# A Nanobody on a Greasy Patch with a Charged Rim: Questions and Answers

How does a protein hold on to a surface that is oily in the middle and charged at the edge? The center needs nonpolar side chains that fill space without bringing polar groups that lose their water. The rim, which is mostly acidic here, needs polar or positively charged partners. A binder has to satisfy both at once.

The target is a nuclear transport factor 2 family protein from Actinomycetes, and the binder is a nanobody. Every structure and every outcome below is computed from modeled complexes, not measured, so whether any of these designs really binds is unknown.

Target sequence: MSATATPDRRQDHGEILALLTAYVFGLDRRDFTRVASVFTEDAVVQNVFDAYLPEGERFSGVTTGGRAVAEGARKLFGSLDATQHLLGAQSIELTETGAHASTQIVAHHHRGSGHYHTGGTYEDDLVRTPDGWRISRRTLHIHWTTGSPDVVLAP

Starting nanobody sequence: QVQLVESGGGLVQPGGSLRLSCAASGFTLSSYIMGWFRQDPGKEREFVAALAAALGLTAYADSVKGRFTISRDNAKNTLYLQMNNPKPEDTAVYYCARDKKFSFKVGPSAFAYWGQGTQVTVSS

Backbone model:
Amino acid sequence: MSATATPDRRQDHGEILALLTAYVFGLDRRDFTRVASVFTEDAVVQNVFDAYLPEGERFSGVTTGGRAVAEGARKLFGSLDATQHLLGAQSIELTETGAHASTQIVAHHHRGSGHYHTGGTYEDDLVRTPDGWRISRRTLHIHWTTGSPDVVLAP
Amino acid sequence: QVQLVESGGGLVQPGGSLRLSCAASGFTLSSYIMGWFRQDPGKEREFVAALAAALGLTAYADSVKGRFTISRDNAKNTLYLQMNNPKPEDTAVYYCARDKKFSFKVGPSAFAYWGQGTQVTVSS
Repeated sequence: MSATATPDRRQDHGEILALLTAYVFGLDRRDFTRVASVFTEDAVVQNVFDAYLPEGERFSGVTTGGRAVAEGARKLFGSLDATQHLLGAQSIELTETGAHASTQIVAHHHRGSGHYHTGGTYEDDLVRTPDGWRISRRTLHIHWTTGSPDVVLAP
Repeated sequence: QVQLVESGGGLVQPGGSLRLSCAASGFTLSSYIMGWFRQDPGKEREFVAALAAALGLTAYADSVKGRFTISRDNAKNTLYLQMNNPKPEDTAVYYCARDKKFSFKVGPSAFAYWGQGTQVTVSS
């Protein structure tokens, strides 16, 4: 058995998990500096609704950079009474230059007696940087919703 | 008292540009999914573009993707459609509309509250 096959694999997995955890706690605690910090400066983040429909019949949007992601989250979630982003099953695949993570997500949004909840999957490409692991590309596939999106759509 | 009023239509040369406006009253535009549709005489209304502004999401028909851009100005409560590089087949009456329910479907049956329309004619 080769002792040199992947000596840092457990540490890399733990660091990537900690990064993903920091993101969702950043959102729910309104720590938008933390939210921005998990991404590279030029990260490409895409949200896709109903990924199983033909492209011309679904909504999507792209945001570039962690600061822009954090500002979008601040506008969308900052005034809500509560949010809770629950990470579920994860698959992390390490490569020589980076990693890919697939993470199930259920997101809860509350305002007054109203709610809007989403179920989806984060598909993340990650890279090693001098300051640790960072997300360089994220696609959020939103598979289902319940409640009323007017909870997150400001009046 | 929901009202949508389109403007900015007219004659445009192929390869030029035109911007349509849709002034909304009686509701806050950014709180809904808004859409642009177009209609040729004798045909059903055809989806062009939609915007869920609060979520930062857009959708475009394949025939206009890369040429048309949907946007809004919250201060003016106004929706826009920027039409770049128009083609003769873009000739139609253009309508703006508001989503019936919080649906992410783009068919005309998913929308309510329609404007009166504005004519766009692309000369050959």

On the target, Phe49, Phe59, Leu76 and Leu153 offer nonpolar surface, while Asp50, Glu55, Glu57 and Asp150 supply negative charge. In the starting model, the binder's Ile33 (CDR1), Ala50, Leu57 and Ala59 (CDR2), and Phe104 and Val106 (CDR3) all meet target Phe59. Binder Leu55 and Phe102 reach toward Leu153, and binder Lys65, in the framework, forms a salt bridge with target Glu55.

Each mutant below is built on the best design so far. If it ranks higher, it becomes the new best and its mutations are kept; otherwise they are dropped.

1. What happens if three nonpolar contact residues are exchanged together, as Ile33Phe + Leu55Pro + Phe102Leu? In the starting nanobody, Ile33 rests on target Phe59, Leu55 lies against Leu76 and Leu153, and Phe102 covers Pro149, Asp150 and Leu153. The mutant is predicted to be very harmful, ranking far lower than the start. The model settles on no reliable complex, so there are no new contacts to read. One plausible reason is size: all three side chains change shape at once in a close-fitting contact, and the blame can't be divided among them.

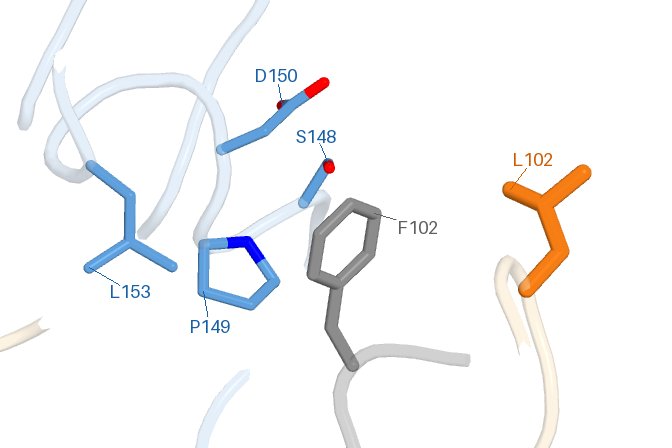
Phe102Leu modeled on the earlier design's pose, with the old side chain gray, the new one orange, and target residues Ser148, Pro149, Asp150 and Leu153 blue. Throughout, dashed lines are the polar contacts of just the one model drawn; the description keeps to bonds found in a majority of the models.

2. Can large aromatic rings add grip where the binder has small residues? The mutant is Ser31Tyr + Ala59Trp. Ser31, in CDR1, only grazes target Leu153, Ala154 and Pro155, while Ala59, in CDR2, sits against Phe59. The computed answer is strongly unfavorable, far below the best design so far, and again no trustworthy complex emerges. Perhaps there is too little room for the added bulk, though the pair doesn't show which ring matters more.

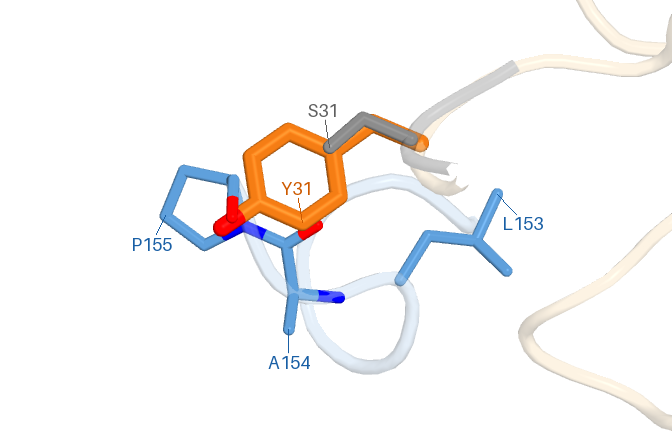
Ser31Tyr modeled on the earlier design's pose, near target residues Leu153, Ala154 and Pro155.

3. How does the site respond to Ala50His + Leu55Met + Phe104Tyr? Ala50 touches target Phe59, Leu55 touches Leu76 and Leu153, and Phe104 lies against Phe49 and Phe59. This mutant ranks far lower in the predictions, with no dependable interface to inspect. Two of the mutations bring polar groups to nonpolar contacts, which may cost more than it returns. Leu55Met stays nonpolar, and its own effect remains unknown.

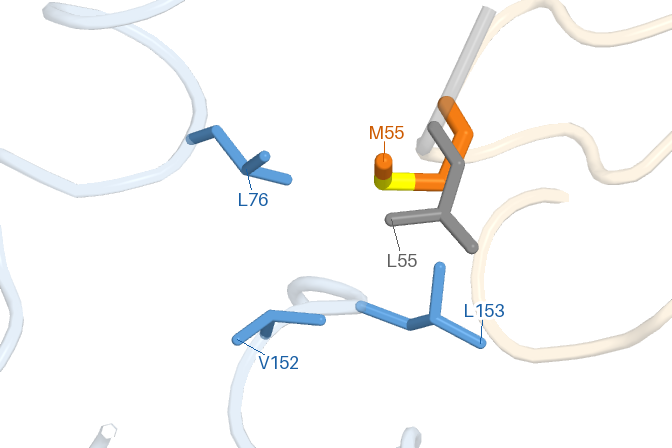
Leu55Met modeled on the earlier design's pose, near target residues Leu76, Val152 and Leu153.

4. What does a slightly larger aliphatic side chain do in CDR3? The mutant is Val106Ile + Ala110Tyr. Val106 lies against target Glu57 and Phe59, while Ala110 has no lasting contact with the target. The pair is predicted to be helpful: it ranks higher, so Ile106 and Tyr110 are carried forward. Ile106 keeps the same two neighbors, and Tyr110 still has no lasting contact. The extra carbon of isoleucine may cover Phe59 a little better, but the contact lists don't separate the two mutations.

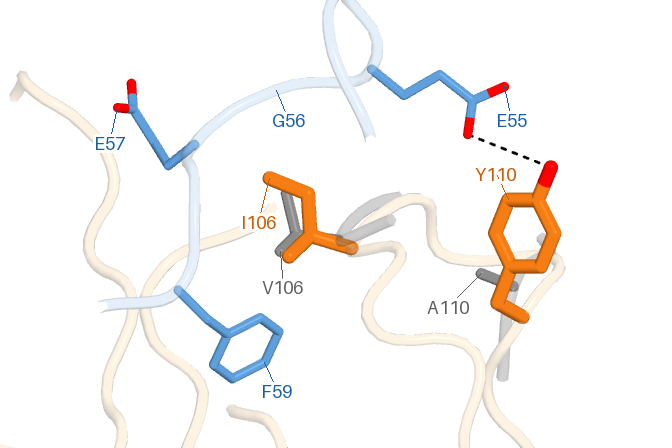
Val106Ile and Ala110Tyr, near target residues Glu55, Gly56, Glu57 and Phe59.

5. With Ile106 now in place, is Leu55Ser + Ala59Phe + Ile106Tyr a good exchange? Leu55 meets target Leu76 and Leu153, Ala59 meets Phe59, and Ile106 meets Glu57 and Phe59. The mutant is computed to be highly unfavorable against the best design so far, and its complex is not modeled with confidence. Serine is a small, polar substitute for leucine on a nonpolar surface, which may contribute, but three changes at once leave the cause open.

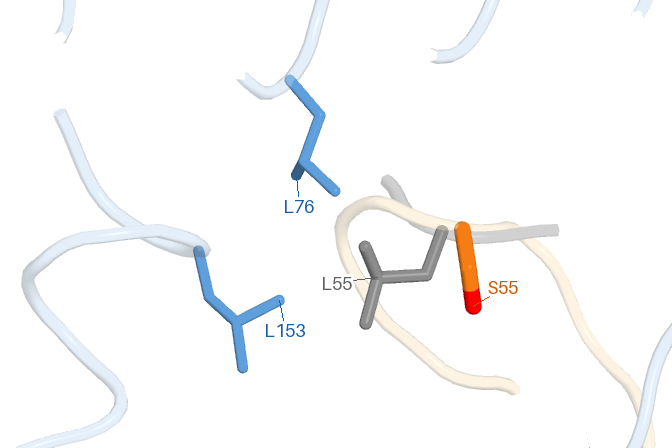
Leu55Ser modeled on the earlier design's pose, near target residues Leu76 and Leu153.

6. Since the rim is acidic, would more lysine help? The mutant is Leu55Lys + Phe102Tyr + Ser103Lys. Leu55 covers target Leu76 and Leu153, Phe102 covers Pro149, Asp150, Leu153 and Ala154, and Ser103 has no lasting contact. The prediction is a far lower rank, without a clear binding pose. A likely part of the problem is that Lys55 would place a charge where the old leucine met two target leucines; the other two mutations can't be judged separately.

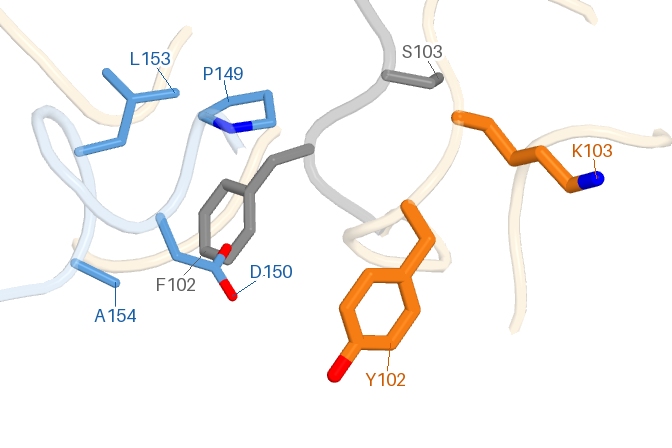
Phe102Tyr and Ser103Lys modeled on the earlier design's pose, near target residues Pro149, Asp150, Leu153 and Ala154.

7. What if CDR2 receives a proline, in the mutant Leu57Pro + Tyr110Gln? Leu57 lies across target Phe49, Phe59 and Ser60, while Tyr110 has no lasting contact. Here too the mutant is predicted to be very harmful, and no convincing interface forms in the model. Proline is smaller than leucine and stiffens the backbone, so it may disturb both the contact and the loop. Whether Tyr110Gln adds to the damage is unknown.

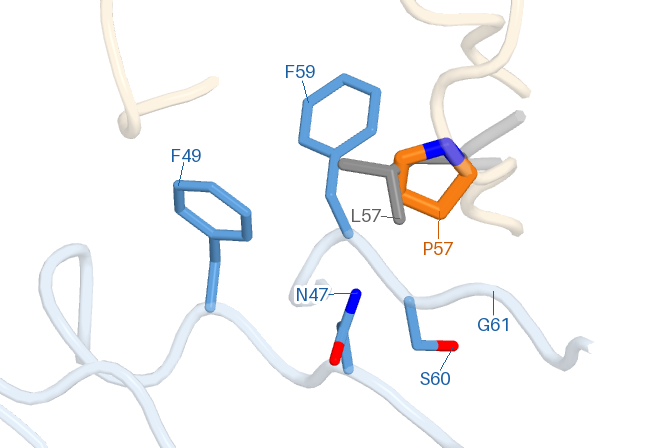
Leu57Pro modeled on the earlier design's pose, near target residues Asn47, Phe49, Phe59, Ser60 and Gly61.

8. Can polar groups be tolerated at two central positions, as Leu57Asn + Phe104Tyr? Leu57 touches target Phe49, Phe59 and Ser60; Phe104 touches Phe49 and Phe59. The mutant ranks far below the best design so far in the computed comparison, and its contacts can't be assigned. Both mutations bring polarity to surfaces that face phenylalanines, a reasonable but unproven explanation.

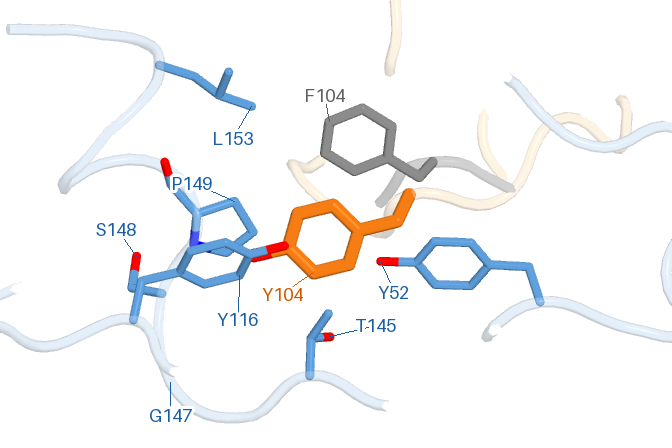
Phe104Tyr modeled on the earlier design's pose, near target residues Tyr52, Tyr116, Thr145, Gly147, Ser148, Pro149 and Leu153.

9. How much depends on the backbone in CDR2? The mutant is Thr58Pro + Phe104His + Tyr110Trp. Thr58 pairs with target Ser60 through a hydrogen bond between the two backbones, Phe104 covers Phe49 and Phe59, and Tyr110 has no lasting contact. The combination is computed to be severely unfavorable, with no reliable pose. Proline has no backbone NH to offer, so the pairing with Ser60 may suffer, but Phe104His changes a central contact at the same time.

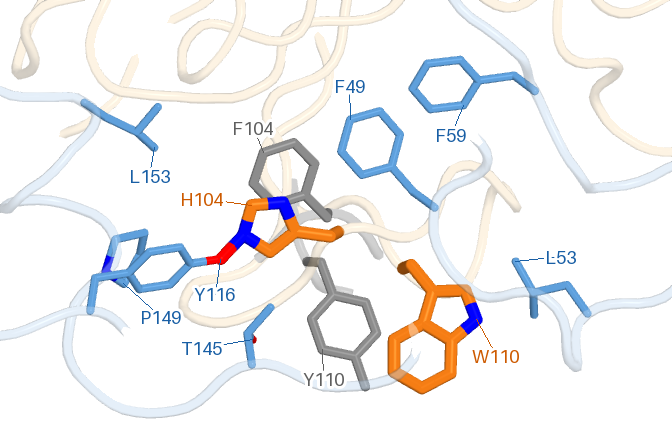
Phe104His and Tyr110Trp, near target residues Phe49, Leu53, Phe59, Tyr116, Thr145, Pro149 and Leu153.

10. What follows when neighboring CDR2 residues change as Gly56Pro + Leu57Ala? Gly56 makes only slight contact with target Ser60 and Gly61, whereas Leu57 covers Phe49, Phe59 and Ser60. The predicted effect is very harmful, and the model gives no interface worth interpreting. Alanine leaves much less nonpolar surface than leucine, one probable cost, while the effect of proline at position 56 can't be told apart from it.

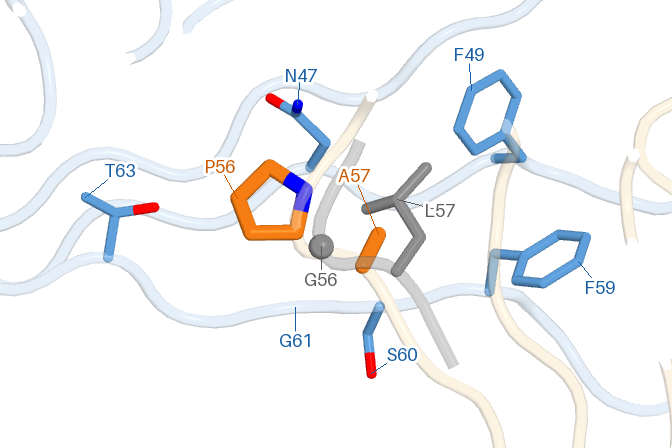
Leu57Ala and Gly56Pro, near target residues Asn47, Phe49, Phe59, Ser60, Gly61 and Thr63.

11. Does the exact shape of an aliphatic residue matter? The mutant is Ala52Thr + Ile106Leu. Ala52, in CDR2, lightly touches target Phe59, and Ile106 rests on Glu57 and Phe59. The mutant ranks lower, though the predicted drop is less drastic than a collapse of the interface. Thr52 now sits firmly against Phe59, while Leu106 gives up Glu57 for target Leu53. Elsewhere, binder Ile33 gains Leu153 and Phe102 loses Pro149. Gains and losses are mixed, so the contacts don't clearly explain the result.

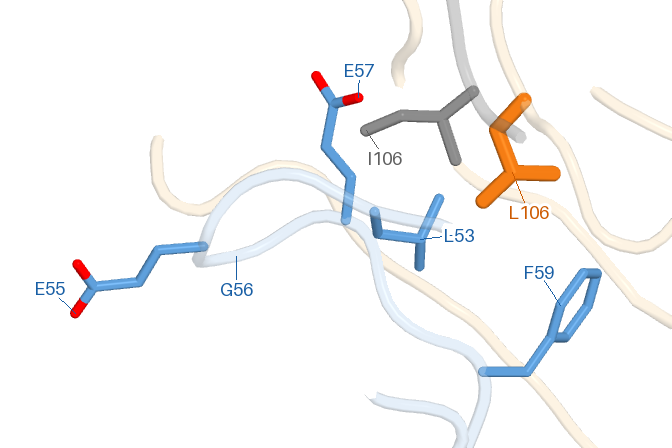
Ile106Leu, near target residues Leu53, Glu55, Gly56, Glu57 and Phe59.

12. Can CDR2 take more bulk, as Gly56Gln + Ala59Phe? Gly56 slightly touches target Ser60 and Gly61, and Ala59 sits on Phe59. This mutant is predicted to be very harmful compared with the best design so far, and no pose can be trusted. Both side chains grow considerably, so crowding is a fair guess, shared between them.

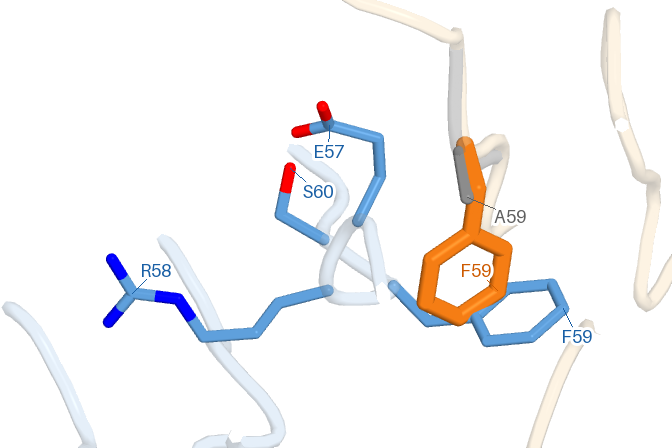
Ala59Phe modeled on the earlier design's pose, near target residues Glu57, Arg58, Phe59 and Ser60.

13. What if a central ring gives way to a smaller nonpolar group, in Ala53Asp + Phe104Leu? Ala53, in CDR2, has no lasting target contact, while Phe104 lies on target Phe49 and Phe59. The mutant is computed to be strongly favorable and ranks far higher, so Asp53 and Leu104 are carried forward. Leu104 keeps both phenylalanine contacts, and Asp53 still touches nothing steadily. Binder Ala52 now rests on Phe59, the side chain of Asp62 forms a hydrogen bond to the backbone of target Gly56, and Lys65 pairs with Glu55. Leucine may suit the position because it stays nonpolar with less bulk, but the share due to Asp53 is unknown.

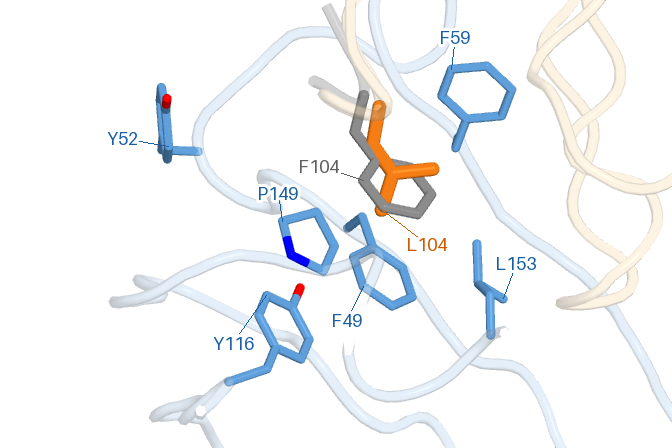
Phe104Leu, near target residues Phe49, Tyr52, Phe59, Tyr116, Pro149 and Leu153.

14. Would aromatic residues serve better at other places, as in Leu57Tyr + Phe102Leu + Lys105Phe? In the new best design, Leu57 covers target Phe49, Phe59 and Ser60, Phe102 covers Pro149 and Leu153, and Lys105, in CDR3, forms a salt bridge with Asp50. The mutant ranks far lower by prediction, and its complex is unresolved. Phenylalanine can't replace the positive charge that pairs with Asp50, a likely loss, though two other contact residues change as well.

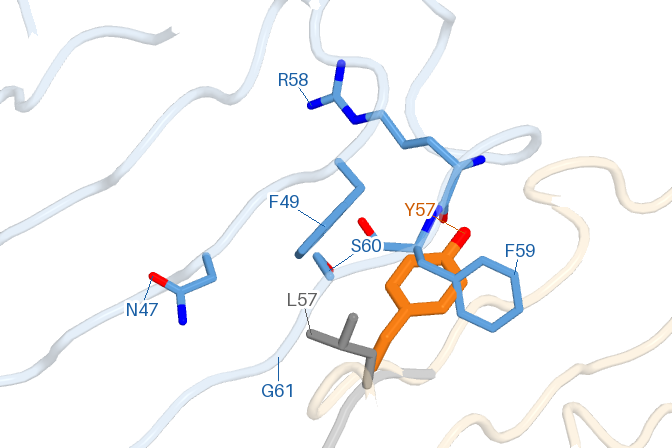
Leu57Tyr modeled on the earlier design's pose, near target residues Asn47, Phe49, Arg58, Phe59, Ser60 and Gly61.

15. What do three small changes do together, as Ala54Ser + Ser103Thr + Ala112Gly? Ala54, in CDR2, rests on target Leu153, while Ser103 and Ala112, both in CDR3, have no lasting contact. The trio is predicted to be helpful and ranks higher, so all three mutations are kept. Yet Ser54 now only skims Leu153, Thr103 makes slight contact with Pro149, Gly112 touches nothing steadily, and binder Ala52 loses Phe59. The listed contacts, if anything, thin out, so they don't explain the gain.

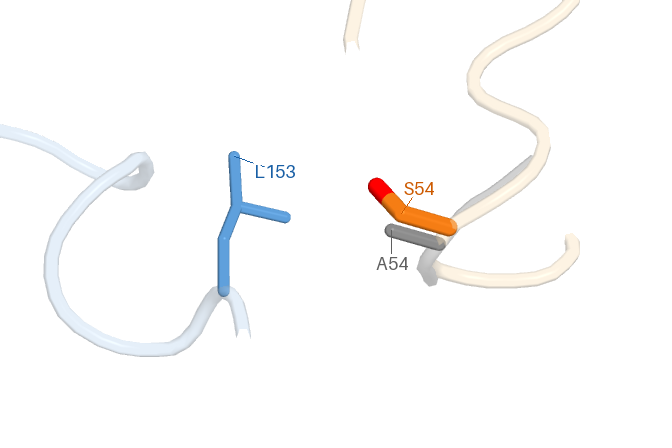
Ala54Ser, near target residue Leu153.

16. Could a histidine make use of the acidic rim, in Leu55Val + Phe102His? Leu55 now touches target Leu76, and Phe102 covers Pro149, Asp150 and Leu153. The mutant is computed to be unfavorable, ranking plainly lower. His102 does form a hydrogen bond with Asp150 and still touches Leu153, but it loses Pro149. Val55 exchanges Leu76 for Leu153, binder Ser31 gains Pro155, and Leu104 loses Pro149. The new hydrogen bond may not repay the nonpolar contact given up, with the smaller Val55 also in play.

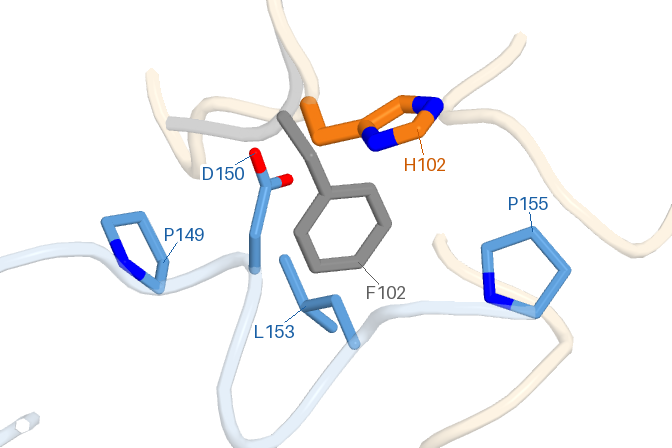
Phe102His, near target residues Pro149, Asp150, Leu153 and Pro155.

17. Last, how do subtle exchanges fare at three contact positions, as Ala50Gly + Phe102Tyr + Ile106Leu? Ala50 sits on target Phe59, Phe102 on Pro149, Asp150 and Leu153, and Ile106 on Glu57 and Phe59. The mutant is predicted to be very harmful, far below the best design so far. Tyr102 nevertheless keeps all its neighbors, and Leu106 keeps its own and adds Arg58. Only Gly50 loses ground, with a mere trace of contact to Phe59. That small loss hardly accounts for so large a drop.

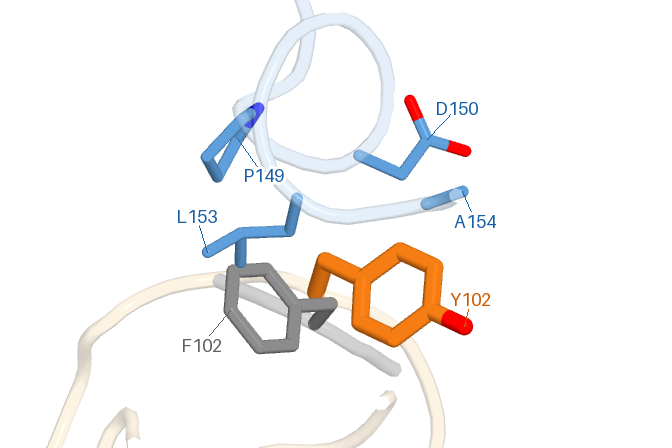
Phe102Tyr, near target residues Pro149, Asp150, Leu153 and Ala154.

The best design overall is therefore the mutant from question 15. It carries Ala53Asp + Ala54Ser + Ser103Thr + Phe104Leu + Val106Ile + Ala110Tyr + Ala112Gly, and it is predicted to rank far higher than the starting nanobody.

Final nanobody sequence: QVQLVESGGGLVQPGGSLRLSCAASGFTLSSYIMGWFRQDPGKEREFVAALADSLGLTAYADSVKGRFTISRDNAKNTLYLQMNNPKPEDTAVYYCARDKKFTLKIGPSYFGYWGQGTQVTVSS

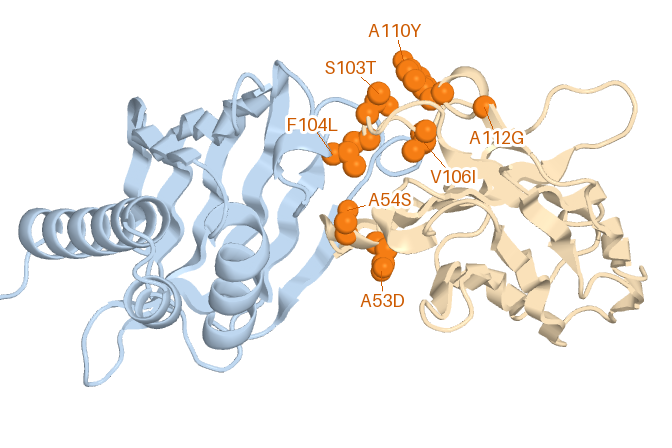
The whole final complex, with the target pale blue, the binder pale orange, and the side chains that differ from the start shown as orange spheres.

What does this target want from a binder? The predictions favor a nonpolar center built around target Phe59. Binder Ile33, Ala50, Leu57, Ala59, Leu104 and Ile106 all meet it, and Leu57 and Leu104 also cover Phe49. At position 104, leucine appears in a mutant that gains, while tyrosine and histidine appear only in mutants that lose. At 106, isoleucine looks preferable to leucine or tyrosine. At 57, proline, asparagine, alanine and tyrosine all come with losses, so leucine is the safer choice. Small alanines at 50 and 59 also seem worth keeping.

Toward Leu76, leucine at 55 outlasts every replacement tried. Near Pro149, Asp150 and Leu153, phenylalanine at 102 does the same against leucine, tyrosine and histidine.

At the rim, the models favor charge and polarity: Lys65 with Glu55, Lys105 with Asp50, and Asp62 with the backbone of Gly56. Thr58 adds its backbone pairing with Ser60.

What is best avoided, as far as the predictions go, is proline in CDR2, large side chains at 56 and 59, and polar groups in the nonpolar center. These lessons stay tentative, because every mutant combines at least two mutations and no single one is tested alone.